Student: What surface does this binder cover on its target, a serine aminopeptidase S33 domain-containing protein from Pseudomonadota?

The target sequence is: MVEPSDFPCGKTPVMIPGPAGELEALCGCPREPAGATAVICHPHPLHGGTMHNKVVYTVARALEDLGLYTVRFNFRGVGASTGVFDAGRGETEDLLAVLRWAAGRRPGDRFWLAGFSFGSYVAARAVSRWATERLISIAPPVARFDFSEFPRPDCPWLVVQGDADEVVDPGAVFGWLEGLQPAPEVIRMEGAGHFFHGRLIELREQLKSALGA

The starting 66-residue minibinder is: MTEKELKELIERFKKNPPTAEQAEKLLDLLEEVHDEAEKTGSWSPETMEDLLDFMNELMRIIFKGR

In silico complex, binder last:
Amino acid sequence: MVEPSDFPCGKTPVMIPGPAGELEALCGCPREPAGATAVICHPHPLHGGTMHNKVVYTVARALEDLGLYTVRFNFRGVGASTGVFDAGRGETEDLLAVLRWAAGRRPGDRFWLAGFSFGSYVAARAVSRWATERLISIAPPVARFDFSEFPRPDCPWLVVQGDADEVVDPGAVFGWLEGLQPAPEVIRMEGAGHFFHGRLIELREQLKSALGA
Amino acid sequence: MTEKELKELIERFKKNPPTAEQAEKLLDLLEEVHDEAEKTGSWSPETMEDLLDFMNELMRIIFKGR
């Protein structure tokens, strides 16, 4: 039915219909497809976060190395995407629209959700509403956003947290993780700050090792 | 750094690829450049992706040099 060549991989954005208007997106193709597609959510748009965020990009490239098709997209009101910021509620609907679009182009693929900072909150919210094989959370802002407002993600879950994070309190994250059952898999990156400056190579390789084992 | 300066830098290193040691220094600098450009929103989307692609190439050079 839909062929792999129908996925619009490259550096030219596509526009995906969304609930508050069009959503700007960039797609990546794996060299050796493994039968899965990932959607990766960017950090807080009011602090300049976009699909071009270096952590978001690094996650996308790591997942492509593992054989996943990838979609990075701009939430409502970011870049060429229309609408206005809605503190995670509308952004969750944006993510679901992207997932429906990607599923149409990759029928039968399994789906992974990933997010960095604010994006991890949106991705976690979506797990109960989209059959998700794996959830990846980078620096989840558990003190700023209430991860208990929605059903706990029930799929395999990887959390990556730098312990020198100057934006998301690492103590809050590690304390929150101790209360989760079942416990997520955790990568603690010693000395890493919120944006993983000087640590992007390690982040990429740690993701590939944990997710490709 | 400006968008023009970035494009010139990328072009120079296409002609004369960096060593792993040079790539480490460039990547550290370009991570800061990326952070500032993203915060201000001042660069075109094409240039932001060119920067990310270049940083990714530098990462590959560094990884292979280890």
């Amino acid at each position: 039915m839909v062929e792999p060549s129908d996925f619009p991989c490259g550096k030219t954005p596509v526009m995906i219909p969304g609930p508050a208007g069009e959503l700007e997106a960039l797609c990546g193709c794996p060299r050796e497809p493994a039968g899965a597609t990932a959607v990766i959510c960017h950090p807080h748009p009011l602090h300049g976060g976009t699909m071009h965020n270096k952590v978001v990009y690094t996650v996308a490239r790591a997942l492509e190395d593992l054989g996943l098709y990838t979609v990075r997209f701009n939430f409502r009101g970011v870049g060429a995407s229309t609408g206005v910021f809605d503190a995670g509620r509308g952004e969750t609907e944006d993510l679901l629209a992207v997932l429906r679009w990607a599923a149409g182009r990759r029928p039968g693929d399994r789906f992974w959700l990933a997010g960095f900072s604010f994006g991890s909150y949106v991705a976690a919210r979506a797990v109960s509403r989209w059959a998700t094989e794996r959830l990846i959370s980078i620096a989840p802002p558990v003190a700023r956003f209430d991860f208990s407002e929605f059903p706990r993600p029930d799929c395999p879950w990887l959390v990556v947290q730098g312990d020198a994070d100057e934006v998301v309190d690492p103590g809050a994250v590690f304390g929150w993780l101790e209360g989760l059952q079942p416990a997520p898999e955790v990568i603690r990156m010693e000395g890493a700050g919120h944006f993983f400056h000087g640590r992007l190579i390690e982040l990429r390789e740690q993701l590939k090792s944990a997710l490709g084992a | 750094m400006t968008e023009k300066e970035l494009k010139e830098l990328i072009e120079r290193f296409k002609k004369n690829p960096p060593t792993a040691e040079q790539a480490e220094k460039l990547l550290d600098l370009l991570e800061e450049v990326h952070d500032e450009a993203e915060k201000t929103g001042s660069w075109s989307p094409e240039t932001m992706e060119d920067l990310l692609d270049f940083m990714n190439e530098l990462m590959r050079i560094i990884f292979k040099g280890r």

Tutor: Its second and third helices lie across target loops and helices bearing positive charges (Lys11, Lys54, Arg72, Arg204), rings (His52, Tyr57, His197) and a hydrophobic patch (Leu200, Ile201). Every structure and binding outcome here is computed, not measured. Each mutant alters the best binder so far, called the template.

Student: What does Asp28→Ser + His34→Asn + Asp35→Leu + Leu52→Phe do?

Tutor: It is predicted to be strongly deleterious. In the template, His34 hydrogen-bonds to the backbone of target His52, Asp35 pairs with target Lys54, and Leu52 nestles against target His52, Lys54 and Tyr57. Lost charge and added bulk may both hurt, but the mutant has no reliable pose to inspect.

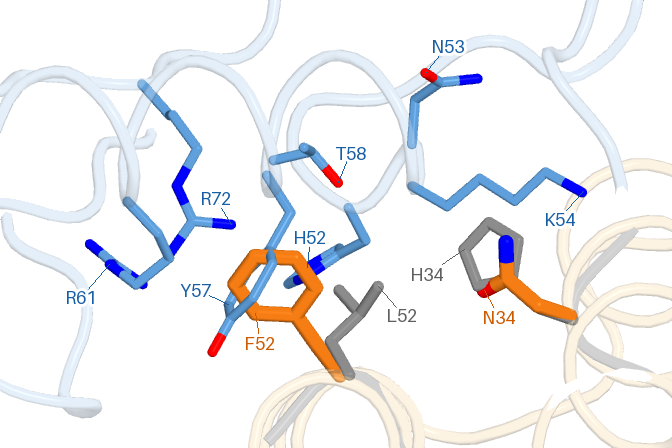
Leu52→Phe and His34→Asn overlaid on the template pose, with old side chains gray, new ones orange and target residues, including His52, Lys54 and Tyr57, blue. In every panel, a dashed line is a polar contact in that particular model; a bond that most other predictions lack is treated as absent in the text.

Student: And Glu31→Thr + Glu38→Ile + Leu52→His?

Tutor: This too is predicted to be highly deleterious, with no dependable placement. Threonine cannot reproduce Glu31's salt bridge to target Lys54, isoleucine cannot supply Glu38's hydrogen bond to target Asn53, and histidine makes a packing position polar. Any of these could contribute.

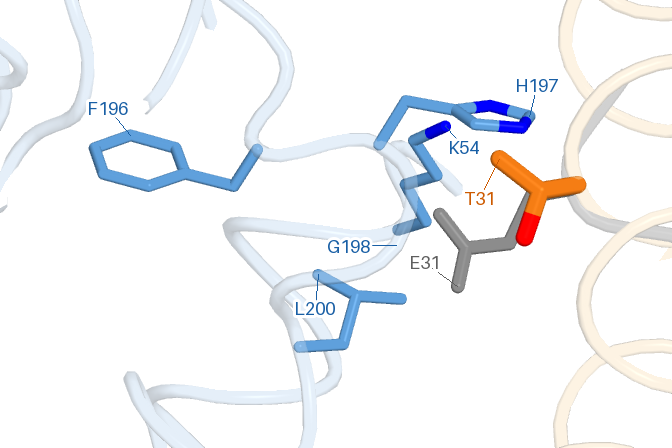
Glu31→Thr overlaid on the template pose near target Lys54 and His197.

Student: What about Leu27→Met + Glu49→Asp + Leu52→Tyr?

Tutor: A large deleterious effect is predicted, and the docking becomes uncertain. Leu27 originally touches target Ile201, while Glu49 bonds with target His52 and Arg72. The shorter aspartate may not reach them, and tyrosine may crowd the leucine's niche.

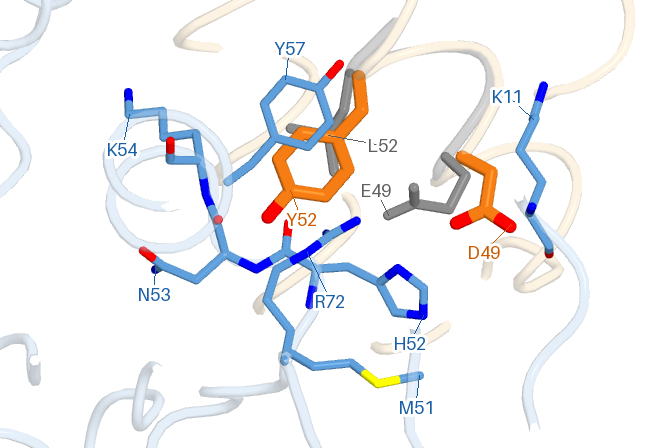
Leu52→Tyr and Glu49→Asp overlaid on the template pose near target His52, Tyr57 and Arg72.

Student: How does Glu31→Phe + Glu32→Gln + Glu49→Asn + Arg60→Gln fare?

Tutor: It is predicted to be severely deleterious. No convincing pose emerges. Removing the acids that pair with target Lys54 and Arg72 plausibly outweighs any relief of repulsion between binder Arg60 and target Arg204.

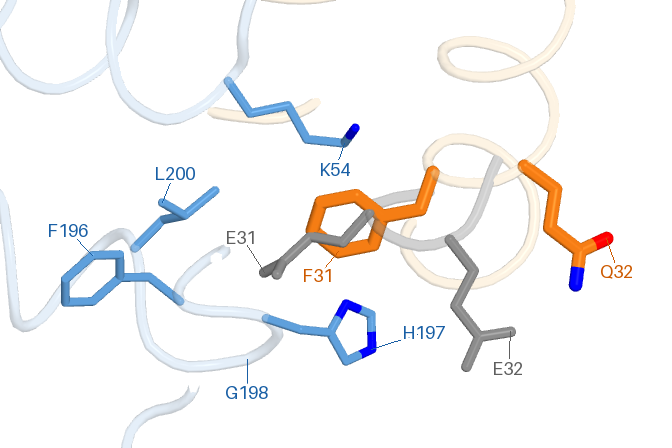
Glu31→Phe and Glu32→Gln with target Lys54, His197 and Leu200.

Student: What happens with Pro45→Ser?

Tutor: It is predicted to be strongly beneficial and becomes the template. Proline only grazes target His52, whereas serine hydrogen-bonds to it and rests against target Pro13. Binder Glu38 and Glu49 gain contacts with target Thr50 and Lys11 respectively, though some with target His197, Ile201 and Arg204 disappear. A small hydroxyl-bearing residue probably seats this end of the third helix better against the target loops.

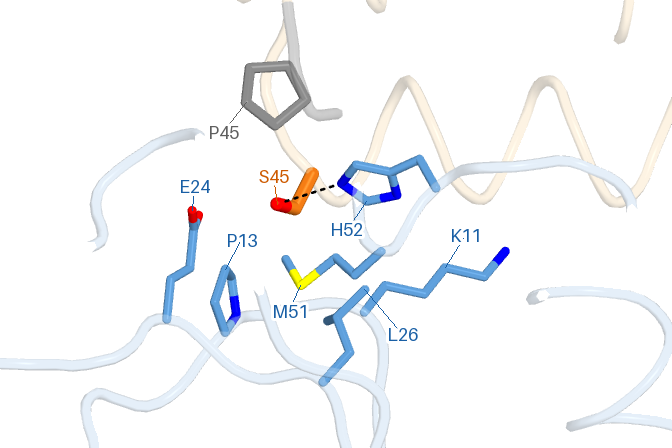
Pro45→Ser with target Lys11, Pro13 and His52.

Student: And Phe13→Tyr?

Tutor: The prediction is neutral, so the template stays. Neither ring, on the first helix, keeps contact with the target. Binder Asp53 gains a salt bridge to target Arg61 without evident benefit.

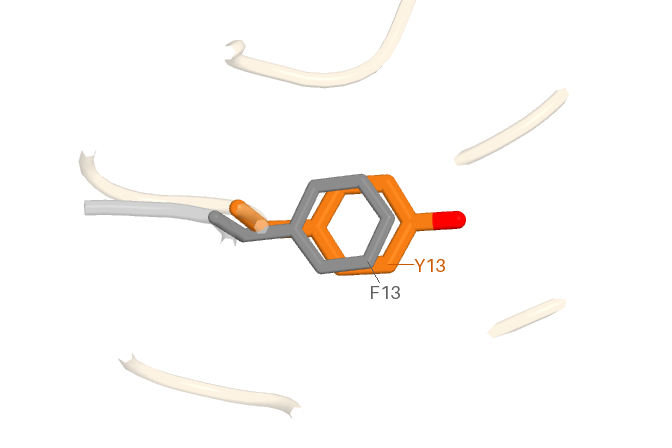
Phe13→Tyr, with no target residue close enough to draw.

Student: What of Ser45→Arg + Glu46→Asp + Glu49→Arg + Met59→Phe?

Tutor: That is predicted to be very deleterious, leaving no trustworthy pose. Ser45 and Glu49 both hydrogen-bond to target His52 in the template. Arginine may be too large at the former position, and at the latter would likely repel target Arg72.

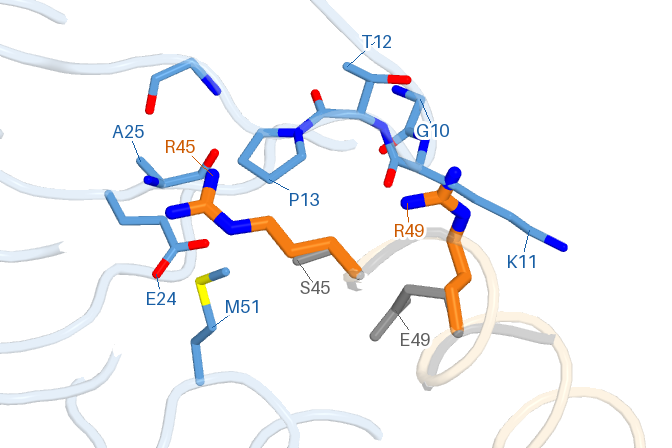
Glu49→Arg and Ser45→Arg overlaid on the template pose near target Lys11, Pro13 and Glu24.

Student: How about Glu46→Val + Asn56→Glu + Met59→Glu?

Tutor: This is predicted to be beneficial, and all three mutations are carried forward. Asn56 simply leans on target Tyr57; Glu56 hydrogen-bonds to it and pairs with target Arg204. Glu59 retains methionine's packing against target Leu200 and Ile201 and adds a hydrogen bond to that leucine's backbone. Val46 still touches target Lys11 but loses a backbone hydrogen bond. The new polar contacts may explain the gain, though no mutation is isolated.

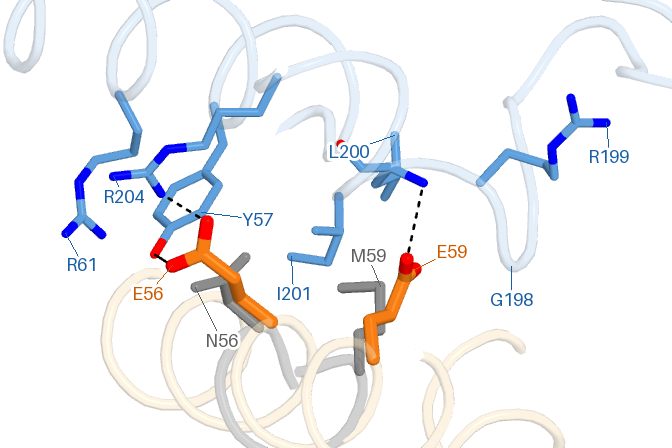
Met59→Glu and Asn56→Glu with target Tyr57, Leu200, Ile201 and Arg204.

Student: And Glu38→Asp + Ser45→Phe + Asp50→Lys + Leu52→Gly?

Tutor: The set is predicted to be strongly deleterious. Lys50 forfeits the salt bridge to target Lys11, and Gly52 sheds nearly all of leucine's packing. Phe45 touches target Pro13, Glu24 and Met51 but lacks serine's hydrogen bond, which in this template goes to the backbone of target Lys11. Binder Glu49 also lets go of target His52.

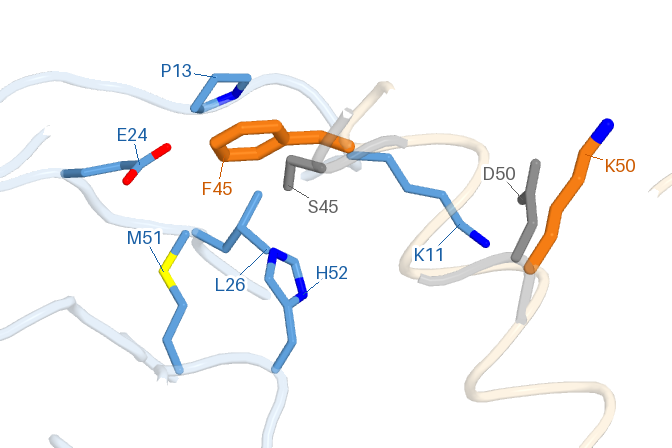
Ser45→Phe and Asp50→Lys with target Lys11, Pro13, Glu24 and Met51.

Student: What does His34→Gln + Glu38→Arg + Glu59→Gln do?

Tutor: It is predicted to be neutral and is not kept. Hydrogen bonds to target Thr50, His52, Asn53 and Leu200 vanish, while Arg38 and Gln59 maintain some packing. The contacts do not explain why this costs so little.

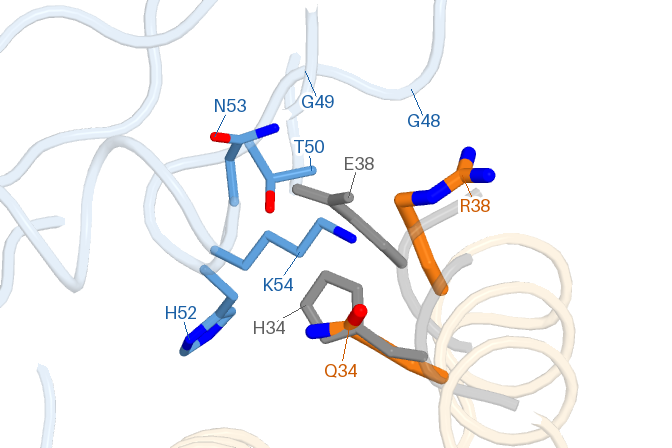
Glu38→Arg and His34→Gln with target Gly48, Thr50 and His52.

Student: And Glu31→Tyr?

Tutor: A neutral result is predicted, leaving the template unchanged. Tyrosine trades the salt bridge with target Lys54 for packing and a hydrogen bond to the backbone of target Gly198. Binder Asp35 takes over the bridge, perhaps compensating.

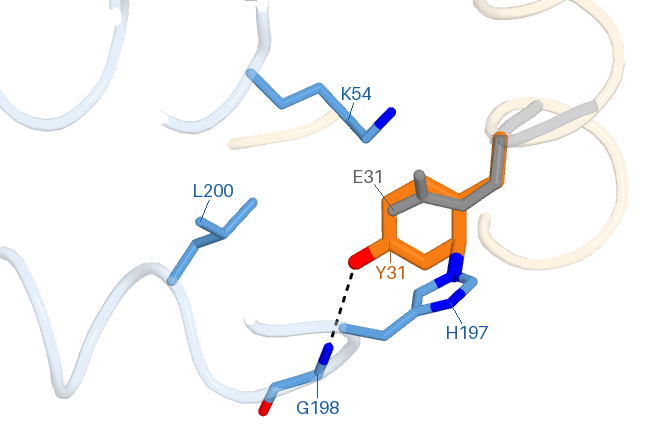
Glu31→Tyr with target Lys54, His197 and Gly198.

Student: What about Glu57→Asp?

Tutor: It is predicted to be neutral and is set aside. The charge is conserved, and neither acid consistently reaches the target.

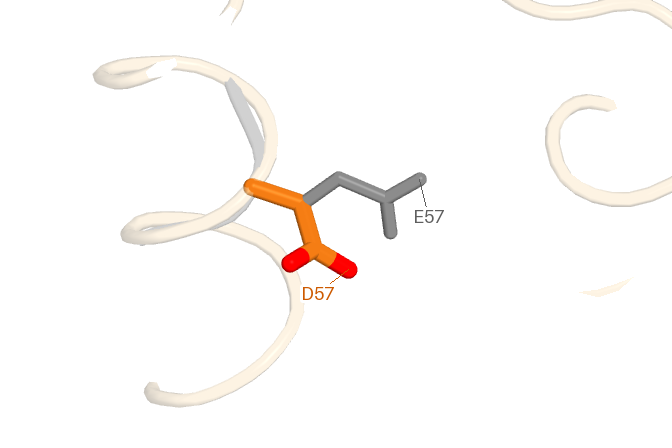
Glu57→Asp, with no target residue within drawing range.

Student: And Leu29→Lys?

Tutor: Again the prediction is neutral, so leucine stays. The chemistry changes sharply, but this second-helix position makes no lasting target contact either way.

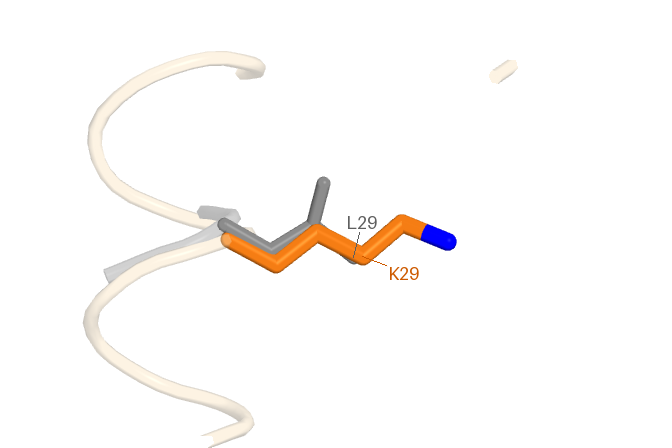
Leu29→Lys, with no target residue near enough to show.

Student: How does Asp28→Ser + Glu31→Gly + Leu52→Met + Arg60→Asn fare?

Tutor: This mutant is predicted to be neutral and is not adopted. Flexible, hydrophobic Met52 preserves leucine's contacts with target His52, Lys54 and Tyr57. Binder Asp35 again replaces Glu31's lost salt bridge. Asn60 removes a like charge beside target Arg204, with no net gain for the set.

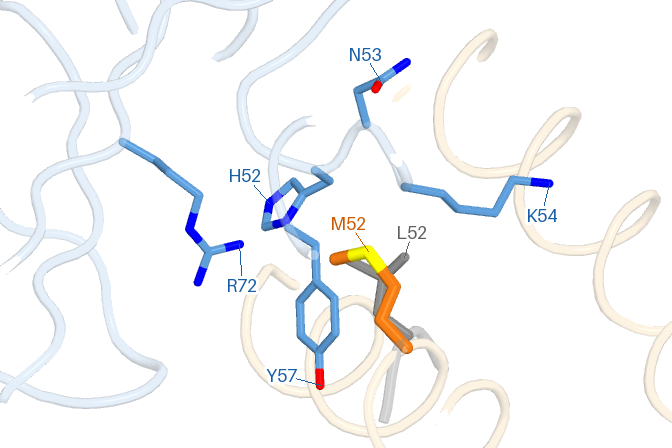
Leu52→Met with target His52, Lys54 and Tyr57.

Student: What happens with Glu31→Tyr + Ser42→Ala + Glu56→Thr + Phe63→Val?

Tutor: Together they are predicted to be beneficial, and all enter the template. Tyr31 lies against target Lys54 and His197 and bonds to the backbone of target Gly198, while binder Asp35 pairs with that lysine. Binder Glu59 gains a hydrogen bond to the backbone of target Ile201. However, Thr56 gives up bonds to target Tyr57 and Arg204, Val63 leaves target Ile201, and Ala42 sits in a loop off the interface. Since Tyr31 alone is neutral, the gain seems to need other mutations in the set, though the contacts do not show which.

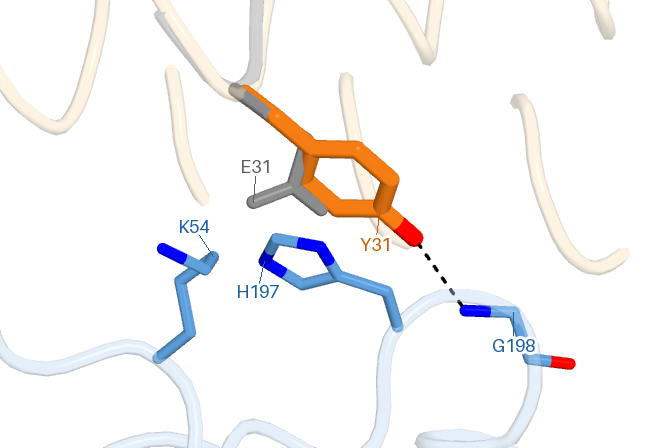
Glu31→Tyr with target Lys54, His197 and Gly198.

Student: And Val46→Thr?

Tutor: That is predicted to be neutral, and valine remains. These similarly shaped side chains both rest against target Lys11, and the hydroxyl adds no bond to the target.

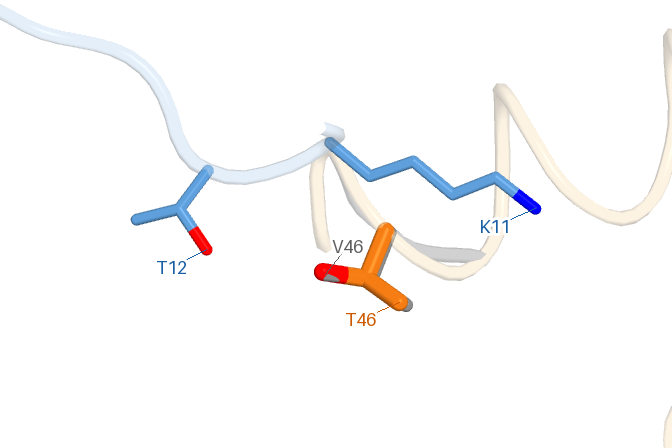
Val46→Thr with target Lys11 and Thr12.

Student: What of Tyr31→Arg + Glu38→Phe + Glu49→Asn + Asp50→Gly?

Tutor: A heavily deleterious outcome is predicted. The binder adopts a different pose, with Arg31 pairing with target Glu64 and position 38 moving from target Thr50 to the helix bearing target Ile201 and Arg204. Losing the acids that pair with target Lys11, Arg61 and Arg72 may release the original arrangement.

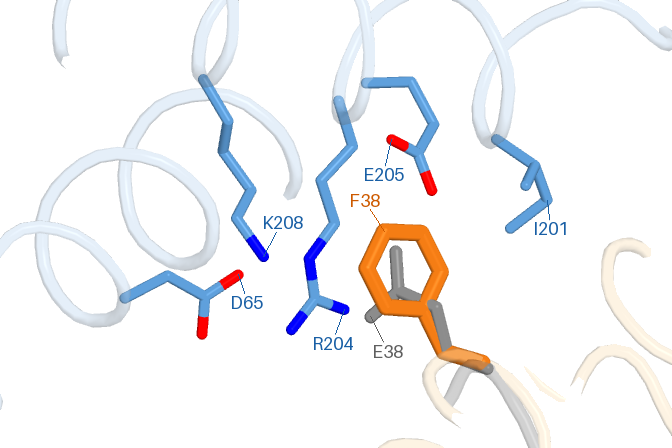
Glu38→Phe near target Ile201, Arg204, Glu205 and Lys208, with the old binder overlaid on the new pose.

Student: And His34→Asp + Glu38→Tyr + Glu49→Phe?

Tutor: It is predicted to be strongly deleterious, and the binder cannot be placed reliably. Phenylalanine cannot make Glu49's salt bridges or its hydrogen bond to target His52. That may be the main loss, since binder positions 34 and 38 tolerate some other residues, but their replacements here could also hurt.

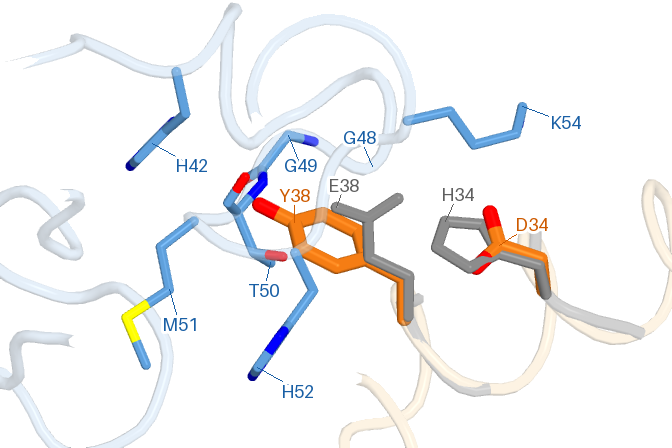
Glu38→Tyr and His34→Asp overlaid on the template pose near target Thr50, His52 and Lys54.

Student: Which design is best overall?

Tutor: The current template, whose mutations together are predicted to be strongly beneficial relative to the start. It carries Glu31→Tyr + Ser42→Ala + Pro45→Ser + Glu46→Val + Asn56→Thr + Met59→Glu + Phe63→Val.

Its sequence is: MTEKELKELIERFKKNPPTAEQAEKLLDLLYEVHDEAEKTGAWSSVTMEDLLDFMTELERIIVKGR

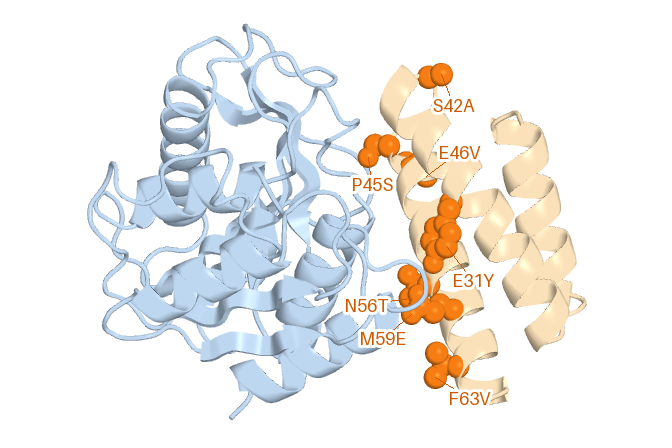
The final complex, with the target pale blue, the binder pale orange and side chains that differ from the start as orange spheres.

Student: So what does this target want from a binder?

Tutor: The predictions favor a small hydrogen-bonding residue at binder position 45, beside target Pro13 and His52; serine there is the only gain traced to a single mutation. They also favor acids facing the positive surface: Glu49 for target Arg61 and Arg72, Asp50 and Asp53 for target Lys11, and Asp35 for target Lys54. Binder position 52 suits leucine or methionine, and glutamate at 59 both packs against target Leu200 and Ile201 and bonds to their backbone.

Binder Tyr31, His34 and Glu38 bond to the target's loops, but these positions accept some alternatives. The changes to avoid appear to be replacing Glu49, removing the charge of Asp50, adding bulk at 45, and putting a ring or glycine at 52, although each warning is inferred from mutants with several mutations.